# A helical minibinder against a bacterial phosphatidylethanolamine-binding protein

This site on a bacterial phosphatidylethanolamine-binding protein posed a problem of mixed chemistry. It consisted mostly of loops, where exposed backbone and charged side chains lay beside aromatic and other nonpolar groups. A binder had to cover the nonpolar surface without stranding polar groups away from water.

Target sequence: MSEPSAQESSLNLTSSVFKENDTIPAKYTCRGENISPPLAISDVPSGSKSLALIMHDPDAVSGDFVHWVTWNLPPSTSDFPEGNAPSGATQGKNSAGRNGYMGPCPPVGTGTHHYMFELYALDEILDLDDGTDREELEAAMEDHMLAKVTLTGLFSAQ

Starting binder, 88 residues: QSEEEREEFYEELFEEFREQAQQLRNQAEQYLSPEEEKEFKEAEAFNEKNLQRAVKQKRSEKKLELEAEEQLEFMEAFLEEVKRKHSK

A model of the two together, with the target as the first chain:
């Protein structure tokens, strides 16, 4: 009986524009161009059939604001290009009610927020429509996770 | 504290939310394509439903005000994105 890979596996997510626990450049926030940052993926587990990414802000006033929901990335995906989802990915509903990426936009006076980019490797391709939100995606992933990794960026409105 | 006072707070909260959302829409009307205007109205309706859910969850008045402000900030960010697409 083999156990699936845990988040301590070699699955890796980085960005060329900010490091773990560093500030996300304003270009990728509502204070700039509001486009997705470039991300790099490596060490996807063998047996993966798809990847998914959820970006969220657990420091949001609403409690946990979802900025980006994507799934069914090919397991061979090595990067997210700046300003686009990878080819083949489906993008779902964020907490602003739009499909795709919404950059950090914390209200003035709420301090520094942590923006969590959570990447998942899955052993299945998911049958979900583009109205899918984070909760529905997480439910669909529950029994299919092979690995998970988190990249954290920071941002404040001053 | 009274049920009547709580109902009045909710009515004022939603009226202010709708009024501010309308002001944002008016300011951006000359910049929005028909598709962008439809997207904005859908986001506005979605955000109002989220505030209605927060009211049903009996969140404190202070938290409800901050949530309404957060929703309006995201709507404003959407309009600024549209303005950047159309500016020279």
């Amino acid at each position: 009986m083999s156990e699936p890979s845990a988040q301590e596996s070699s699955l890796n997510l980085t960005s060329s524009v900010f490091k773990e626990n560093d500030t996300i450049p304003a270009k990728y926030t509502c204070r700039g161009e509001n486009i997705s940052p470039p991300l790099a993926i490596s060490d996807v587990p063998s047996g993966s059939k798809s990847l998914a990414l959820i970006m969220h802000d657990p420091d949001a006033v609403s409690g946990d604001f979802v900025h980006w929901v994507t799934w069914n990335l090919p397991p061979s995906t090595s990067d997210f290009p700046e300003g686009n989802a990878p080819s083949g990915a489906t993008q779902g509903k964020n907490s602003a009610g739009r499909n795709g990426y919404m950059g950090p936009c914390p209200p003035v006076g709420t301090g520094t927020h942590h923006y969590m980019f959570e990447l998942y490797a899955l052993d299945e391709i998911l049958d979900l429509d583009d109205g899918t939100d984070r909760e529905e995606l997480e439910a669909a992933m529950e029994d299919h996770m092979l690995a998970k990794v988190t990249l954290t960026g920071l941002f404040s409105a001053q | 504290q009274s049920e009547e006072e709580r109902e009045e707070f909710y009515e004022e909260l939603f009226e202010e939310f709708r009024e501010q959302a309308q002001q944002l829409r008016n300011q951006a009307e000359q910049y929005l394509s028909p598709e962008e205007e439809k997207e904005f109205k859908e986001a506005e309706a979605f955000n109002e439903k989220n505030l209605q859910r927060a009211v049903k969850q009996k969140r404190s008045e202070k938290k409800l005000e901050l949530e309404a402000e957060e929703q309006l900030e995201f709507m404003e960010a959407f309009l600024e994105e549209v303005k950047r697409k159309h500016s020279k």

All structures and outcomes here were predicted by computation, not measured, and real binding may differ. Each design was made from the best one so far, called the reference, and compared with it. Replacements always refer to the binder.

## Helices 2 and 3 against the target's loops

The design with K63R and E70R looked like a step backward in predicted binding. Both positions lay on helix 3, where K63 had only grazed target V61, while E70 had hydrogen-bonded to target S62, including its backbone. The variant could not be placed reliably on the target. Reversing the charge and lengthening the side chain at position 70 was a plausible cause, but neither replacement was tested alone.

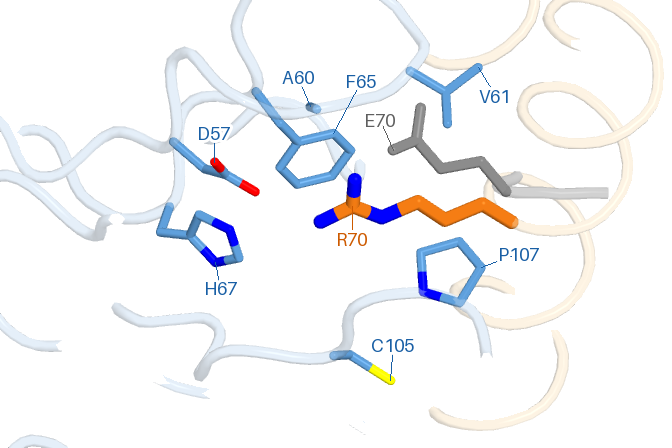
E70R near target V61, F65, H67 and P107, with the old side chain in gray, the new one in orange and target residues in blue. Throughout, dashed lines are the polar contacts of just the one model drawn; the text goes by what most predictions agree on, which may be fewer bonds.

In the N50Q and R84Q design, the modelled interaction was weakened. N50 on helix 2 had scarcely reached target S95, whereas R84 on helix 3 had hydrogen-bonded to the backbone of target G32 and rested against E33. No dependable complex emerged. The shorter, neutral glutamine may have failed to replace arginine, although N50Q could also have contributed.

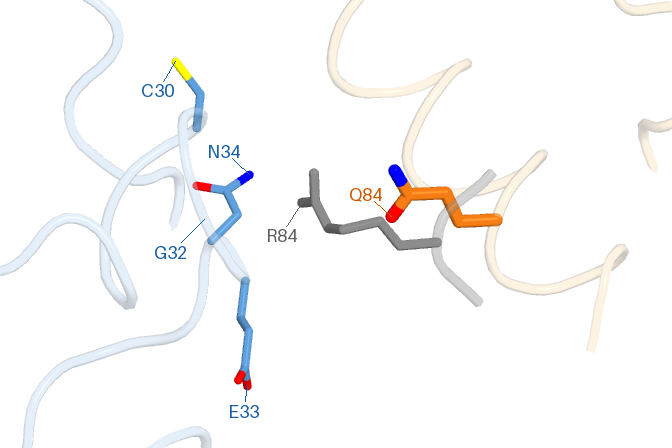
R84Q beside target C30, G32, E33 and N34.

Under F46L and K63W, predicted binding was worse. The F46 ring on helix 2 had covered target S95, A96 and G97, and K63 had sat at the edge of target V61. The replacements removed one aromatic ring and added a bulky one elsewhere, but the binder's position became too uncertain to show which mattered.

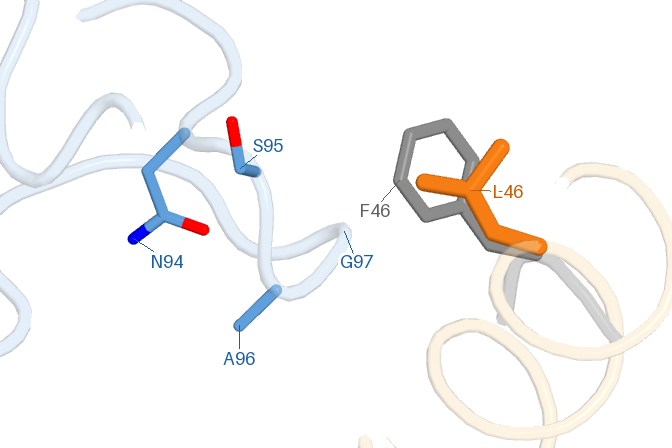
F46L laid onto the earlier design's pose, beside target N94, S95, A96 and G97.

Judged against the reference, L32M with E67Q improved predicted binding. Binder loop position 32 made no consistent target contact as either residue. On helix 3, E67 had lain against target V61 and S62, and Q67 kept only the S62 contact. Binder R59, in a loop, gained a hydrogen bond to the backbone of target V61. Removing a nearby negative charge may have freed that arginine, though the credit could not be divided. This design became the reference.

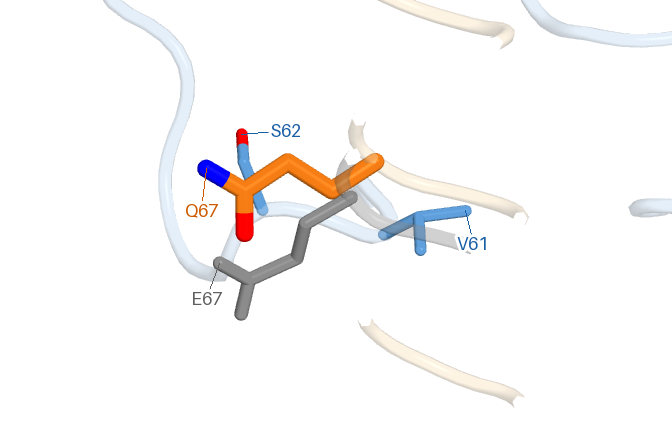
E67Q beside target V61 and S62.

## The polar side chains at binder positions 39, 70 and 84

E39M with E70D looked like a large step backward in the prediction. E39 on helix 2 had formed a salt bridge with target R98, and E70 had bonded to target S62 while touching P107. Methionine offered no charge for the bridge, and aspartate kept its charge on a chain one carbon shorter. Either could have explained why no convincing complex formed.

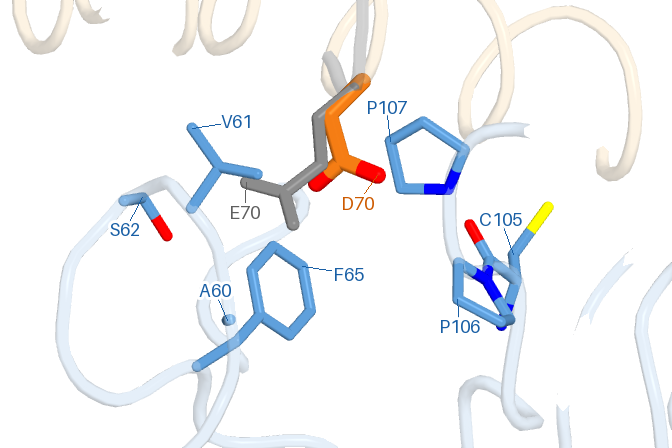
E70D laid onto the earlier design's pose, near target S62, C105 and P107.

With E39F alone, the computed interaction was greatly weakened. Phenylalanine could not reproduce the salt bridge to target R98, and the binder had no well-defined placement. Together with the preceding design, this suggested that the arginine needed an acidic partner here rather than a hydrophobic one.

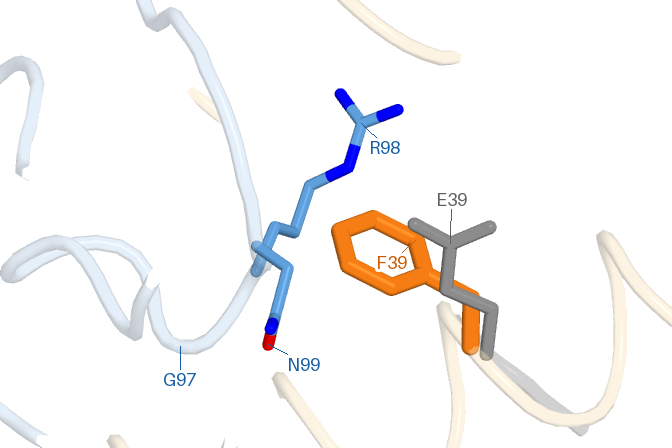
E39F laid onto the earlier design's pose, beside target G97, R98 and N99.

Under R84K, binding was expected to be worse. In the reference, R84 had lain against target E33 and hydrogen-bonded to its backbone, but lysine merely brushed target G32. Since the positive charge remained, arginine's reach and broad hydrogen-bonding group probably mattered more than charge alone.

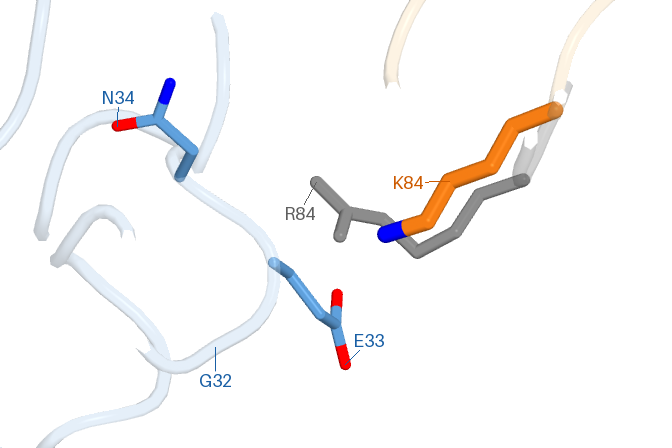
R84K beside target G32, E33 and N34.

Compared with the reference, R59K with E70L sharply diminished predicted binding. R59 and E70 had bonded to the backbone of target V61 and S62, respectively, so both replacements affected the hold on one loop. Leucine's side chain could make no hydrogen bond, and lysine offered less reach than arginine. No reliable arrangement was found, and their effects could not be separated.

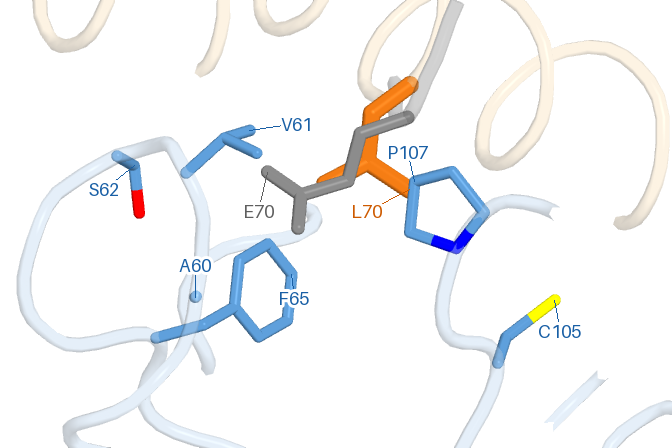
E70L near target V61, S62, F65 and P107.

E70Q on its own looked like an improvement in modelled binding. Glutamine gave up the bonds to target S62, bonded instead to the backbone of target C105, and stayed against P107. Binder R59 picked up the S62 backbone, binder F46 gained contact with target K93, and binder F74 lost contact with target H67. A neutral amide of glutamate's length, able to donate as well as accept hydrogen bonds, apparently suited this backbone-lined spot. Arginine, aspartate and leucine had all lacked that combination. E70Q was carried into the reference.

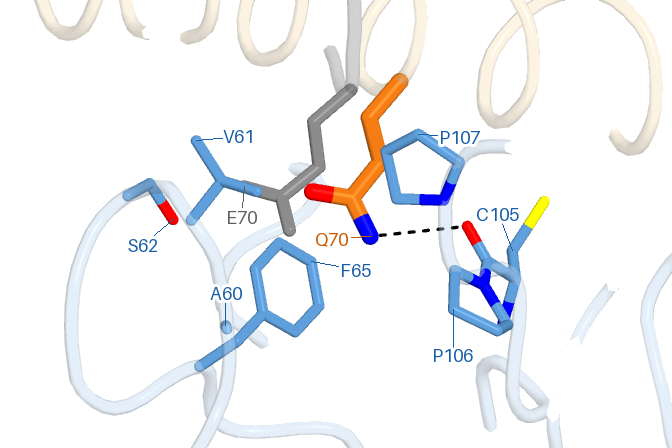
E70Q near target S62, C105, P106 and P107.

## The target surface from K93 to M102

In the F46A and F78M design, the predicted interaction was greatly strengthened. F46 had spanned target K93, S95, A96 and G97, whereas alanine touched only A96. On helix 3, F78 had leaned on target R98, while methionine met target M102. Binder E42 gained a salt bridge to target K93, binder N50 bonded to the backbone of target S95, and binder Q70 settled against target C105. Binder N47 lost its bond to the backbone of target A96.

Removing bulk may have let the helices seat differently and bring polar groups into range. However, the earlier design containing F46L had fared worse, so shrinking position 46 was no guarantee, and neither new replacement was isolated. Both entered the reference.

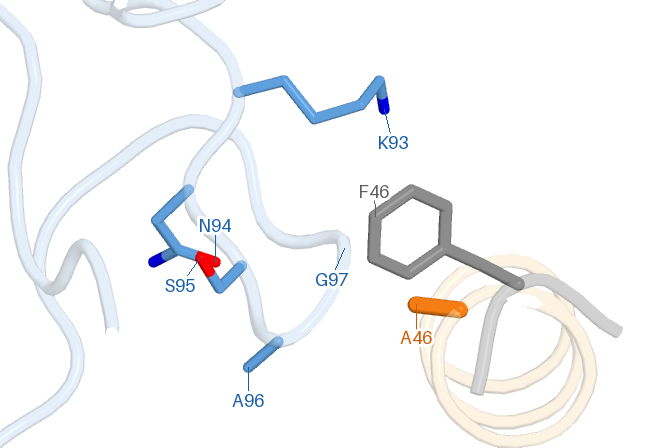
F46A beside target K93, S95, A96 and G97.

Under A43I and K56E, both on helix 2, computed binding was worse. Position 56 had no lasting target contact before or after. A43 had just skimmed target A96 and G97, whereas isoleucine pressed against target R98, as binder M78 now did too. The bridge from binder E42 to target K93 disappeared, and binder Q71 lost its packing and backbone hydrogen bond at target A96. The branched side chain may have wedged this loop away, though an effect of the charge reversal remained possible.

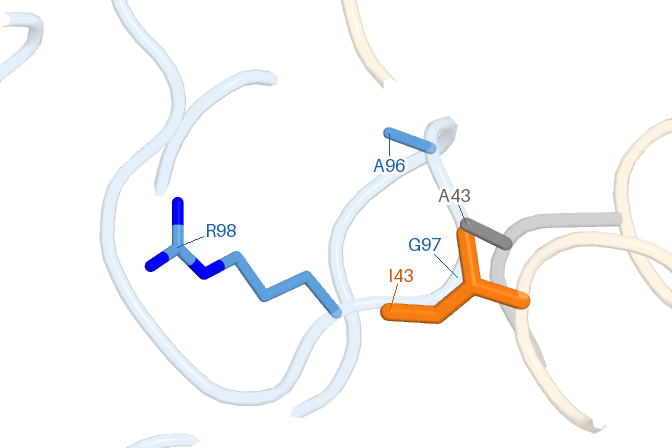
A43I beside target A96, G97 and R98.

## The binder loop at position 59 and the face of helix 3

Judged against the reference, R59T with A77K gave far poorer predicted binding. R59 had bonded to the backbone of target V61 and S62, and A77 had fitted against target C30 and N34. Threonine was probably too short for those bonds, and lysine may have crowded alanine's space. Without a trustworthy complex, both explanations remained conjecture.

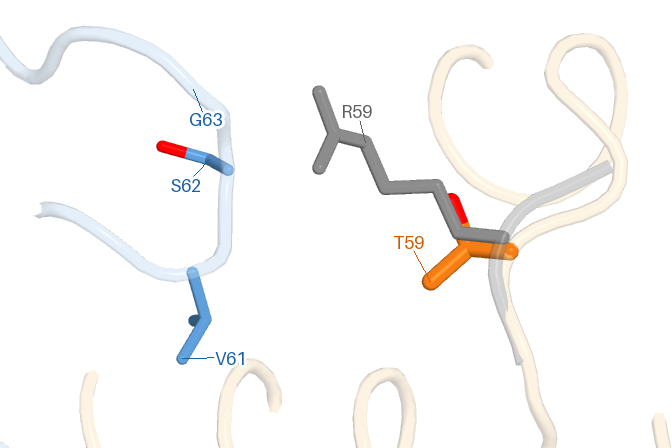
R59T laid onto the earlier design's pose, beside target V61, S62 and G63.

Q67I with E73G looked like a wash in the prediction. Isoleucine kept glutamine's contact with target S62 and added V61. Glycine gave up E73's salt bridge to target R31 and most of its contact with C105. Binder L66 and E81 gained packing against target T110 and N34, respectively, but binder R59 let go of target S62 and binder Q70 lost its bond to target C105. New packing may have offset the lost polar contacts. The reference was left unchanged.

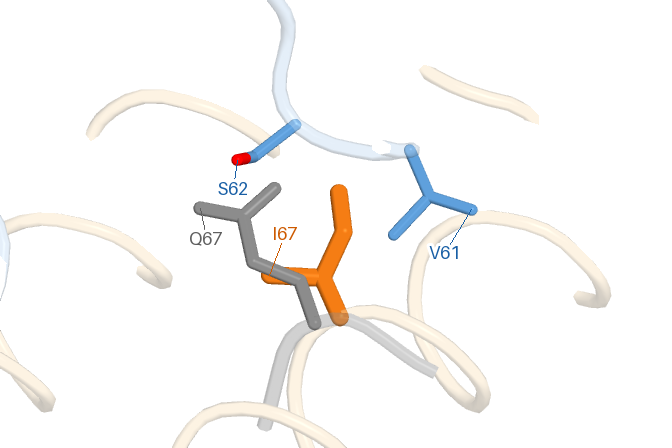
Q67I beside target V61 and S62.

In the R59Y and K63Y design, the modelled interaction was much weaker. R59 had held the backbone of target V61 and S62, while K63 had made only glancing contact with V61. The variant found no clear position. As with lysine and threonine at position 59, losing arginine was a likely cause, but each of those designs also carried a second replacement.

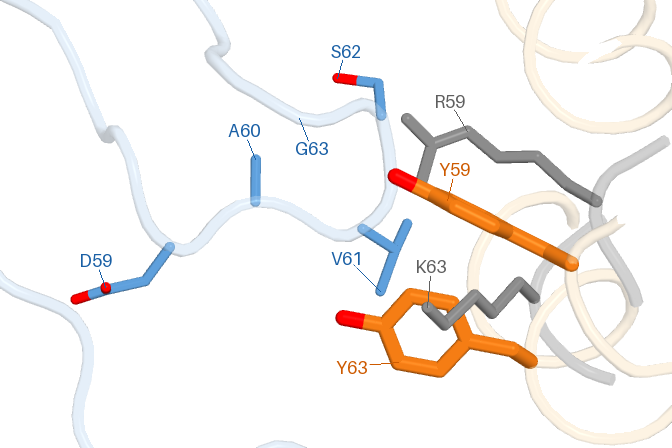
R59Y and K63Y near target A60, V61, S62 and G63.

Under E73Q and E81H, predicted binding was far worse. E73 had paired with target R31 and touched C105, while E81 had paired with target R98 and hydrogen-bonded to N34. The new contacts could not be established. Because the design containing E73G had held level, suspicion fell on E81H or on losing both acids together.

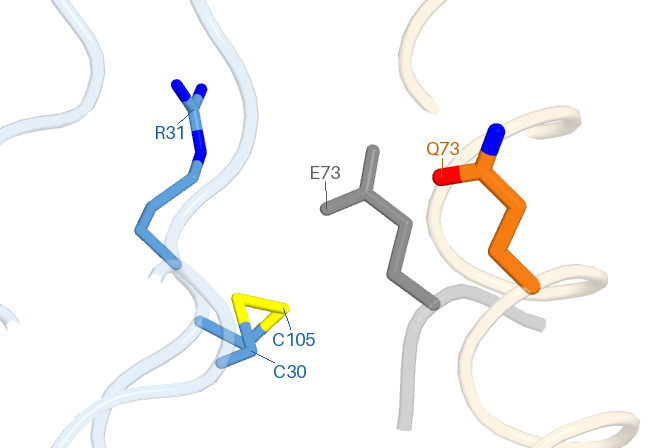
E73Q near target C30, R31 and C105.

## The interface as a whole

The best design carried L32M, F46A, E67Q, E70Q and F78M. It gave a confidently modelled interface and was predicted to bind far better than the start.

Final binder: QSEEEREEFYEELFEEFREQAQQLRNQAEQYMSPEEEKEFKEAEAANEKNLQRAVKQKRSEKKLELQAEQQLEFMEAMLEEVKRKHSK

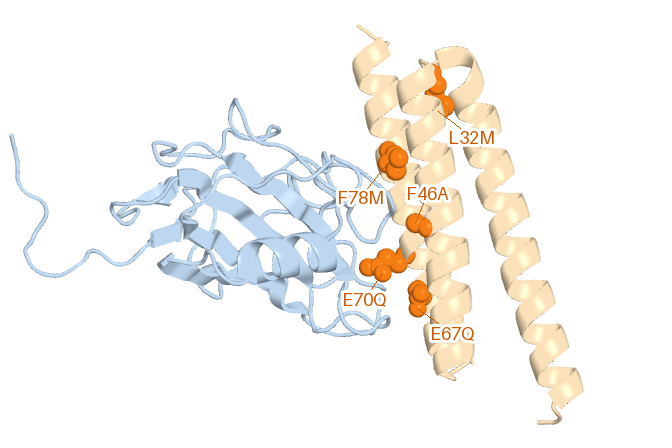
The final complex, with the target in pale blue, the binder in pale orange and side chains that differ from the start as orange spheres.

The predictions favored a nonpolar center surrounded by well-matched polar groups. Binder F74, never itself replaced, lay against target F65, H67, A96, M102 and C105 in the final model, with binder M78 also on M102. Binder acids met the target's basic residues: E39 and E81 at R98, E42 at K93, and the seemingly more dispensable E73 at R31. Exposed target backbone was served by arginines at binder positions 59 and 84 and amides at 50, 70 and 71, while alanines sat at 43, 46 and 77.

The clearest things to avoid were a hydrophobic residue in place of E39 and lysine in place of R84. On the weaker evidence of paired replacements, the predictions also disfavored losing R59 or E81, adding bulk at 43 or 77, and placing arginine, aspartate or leucine at 70.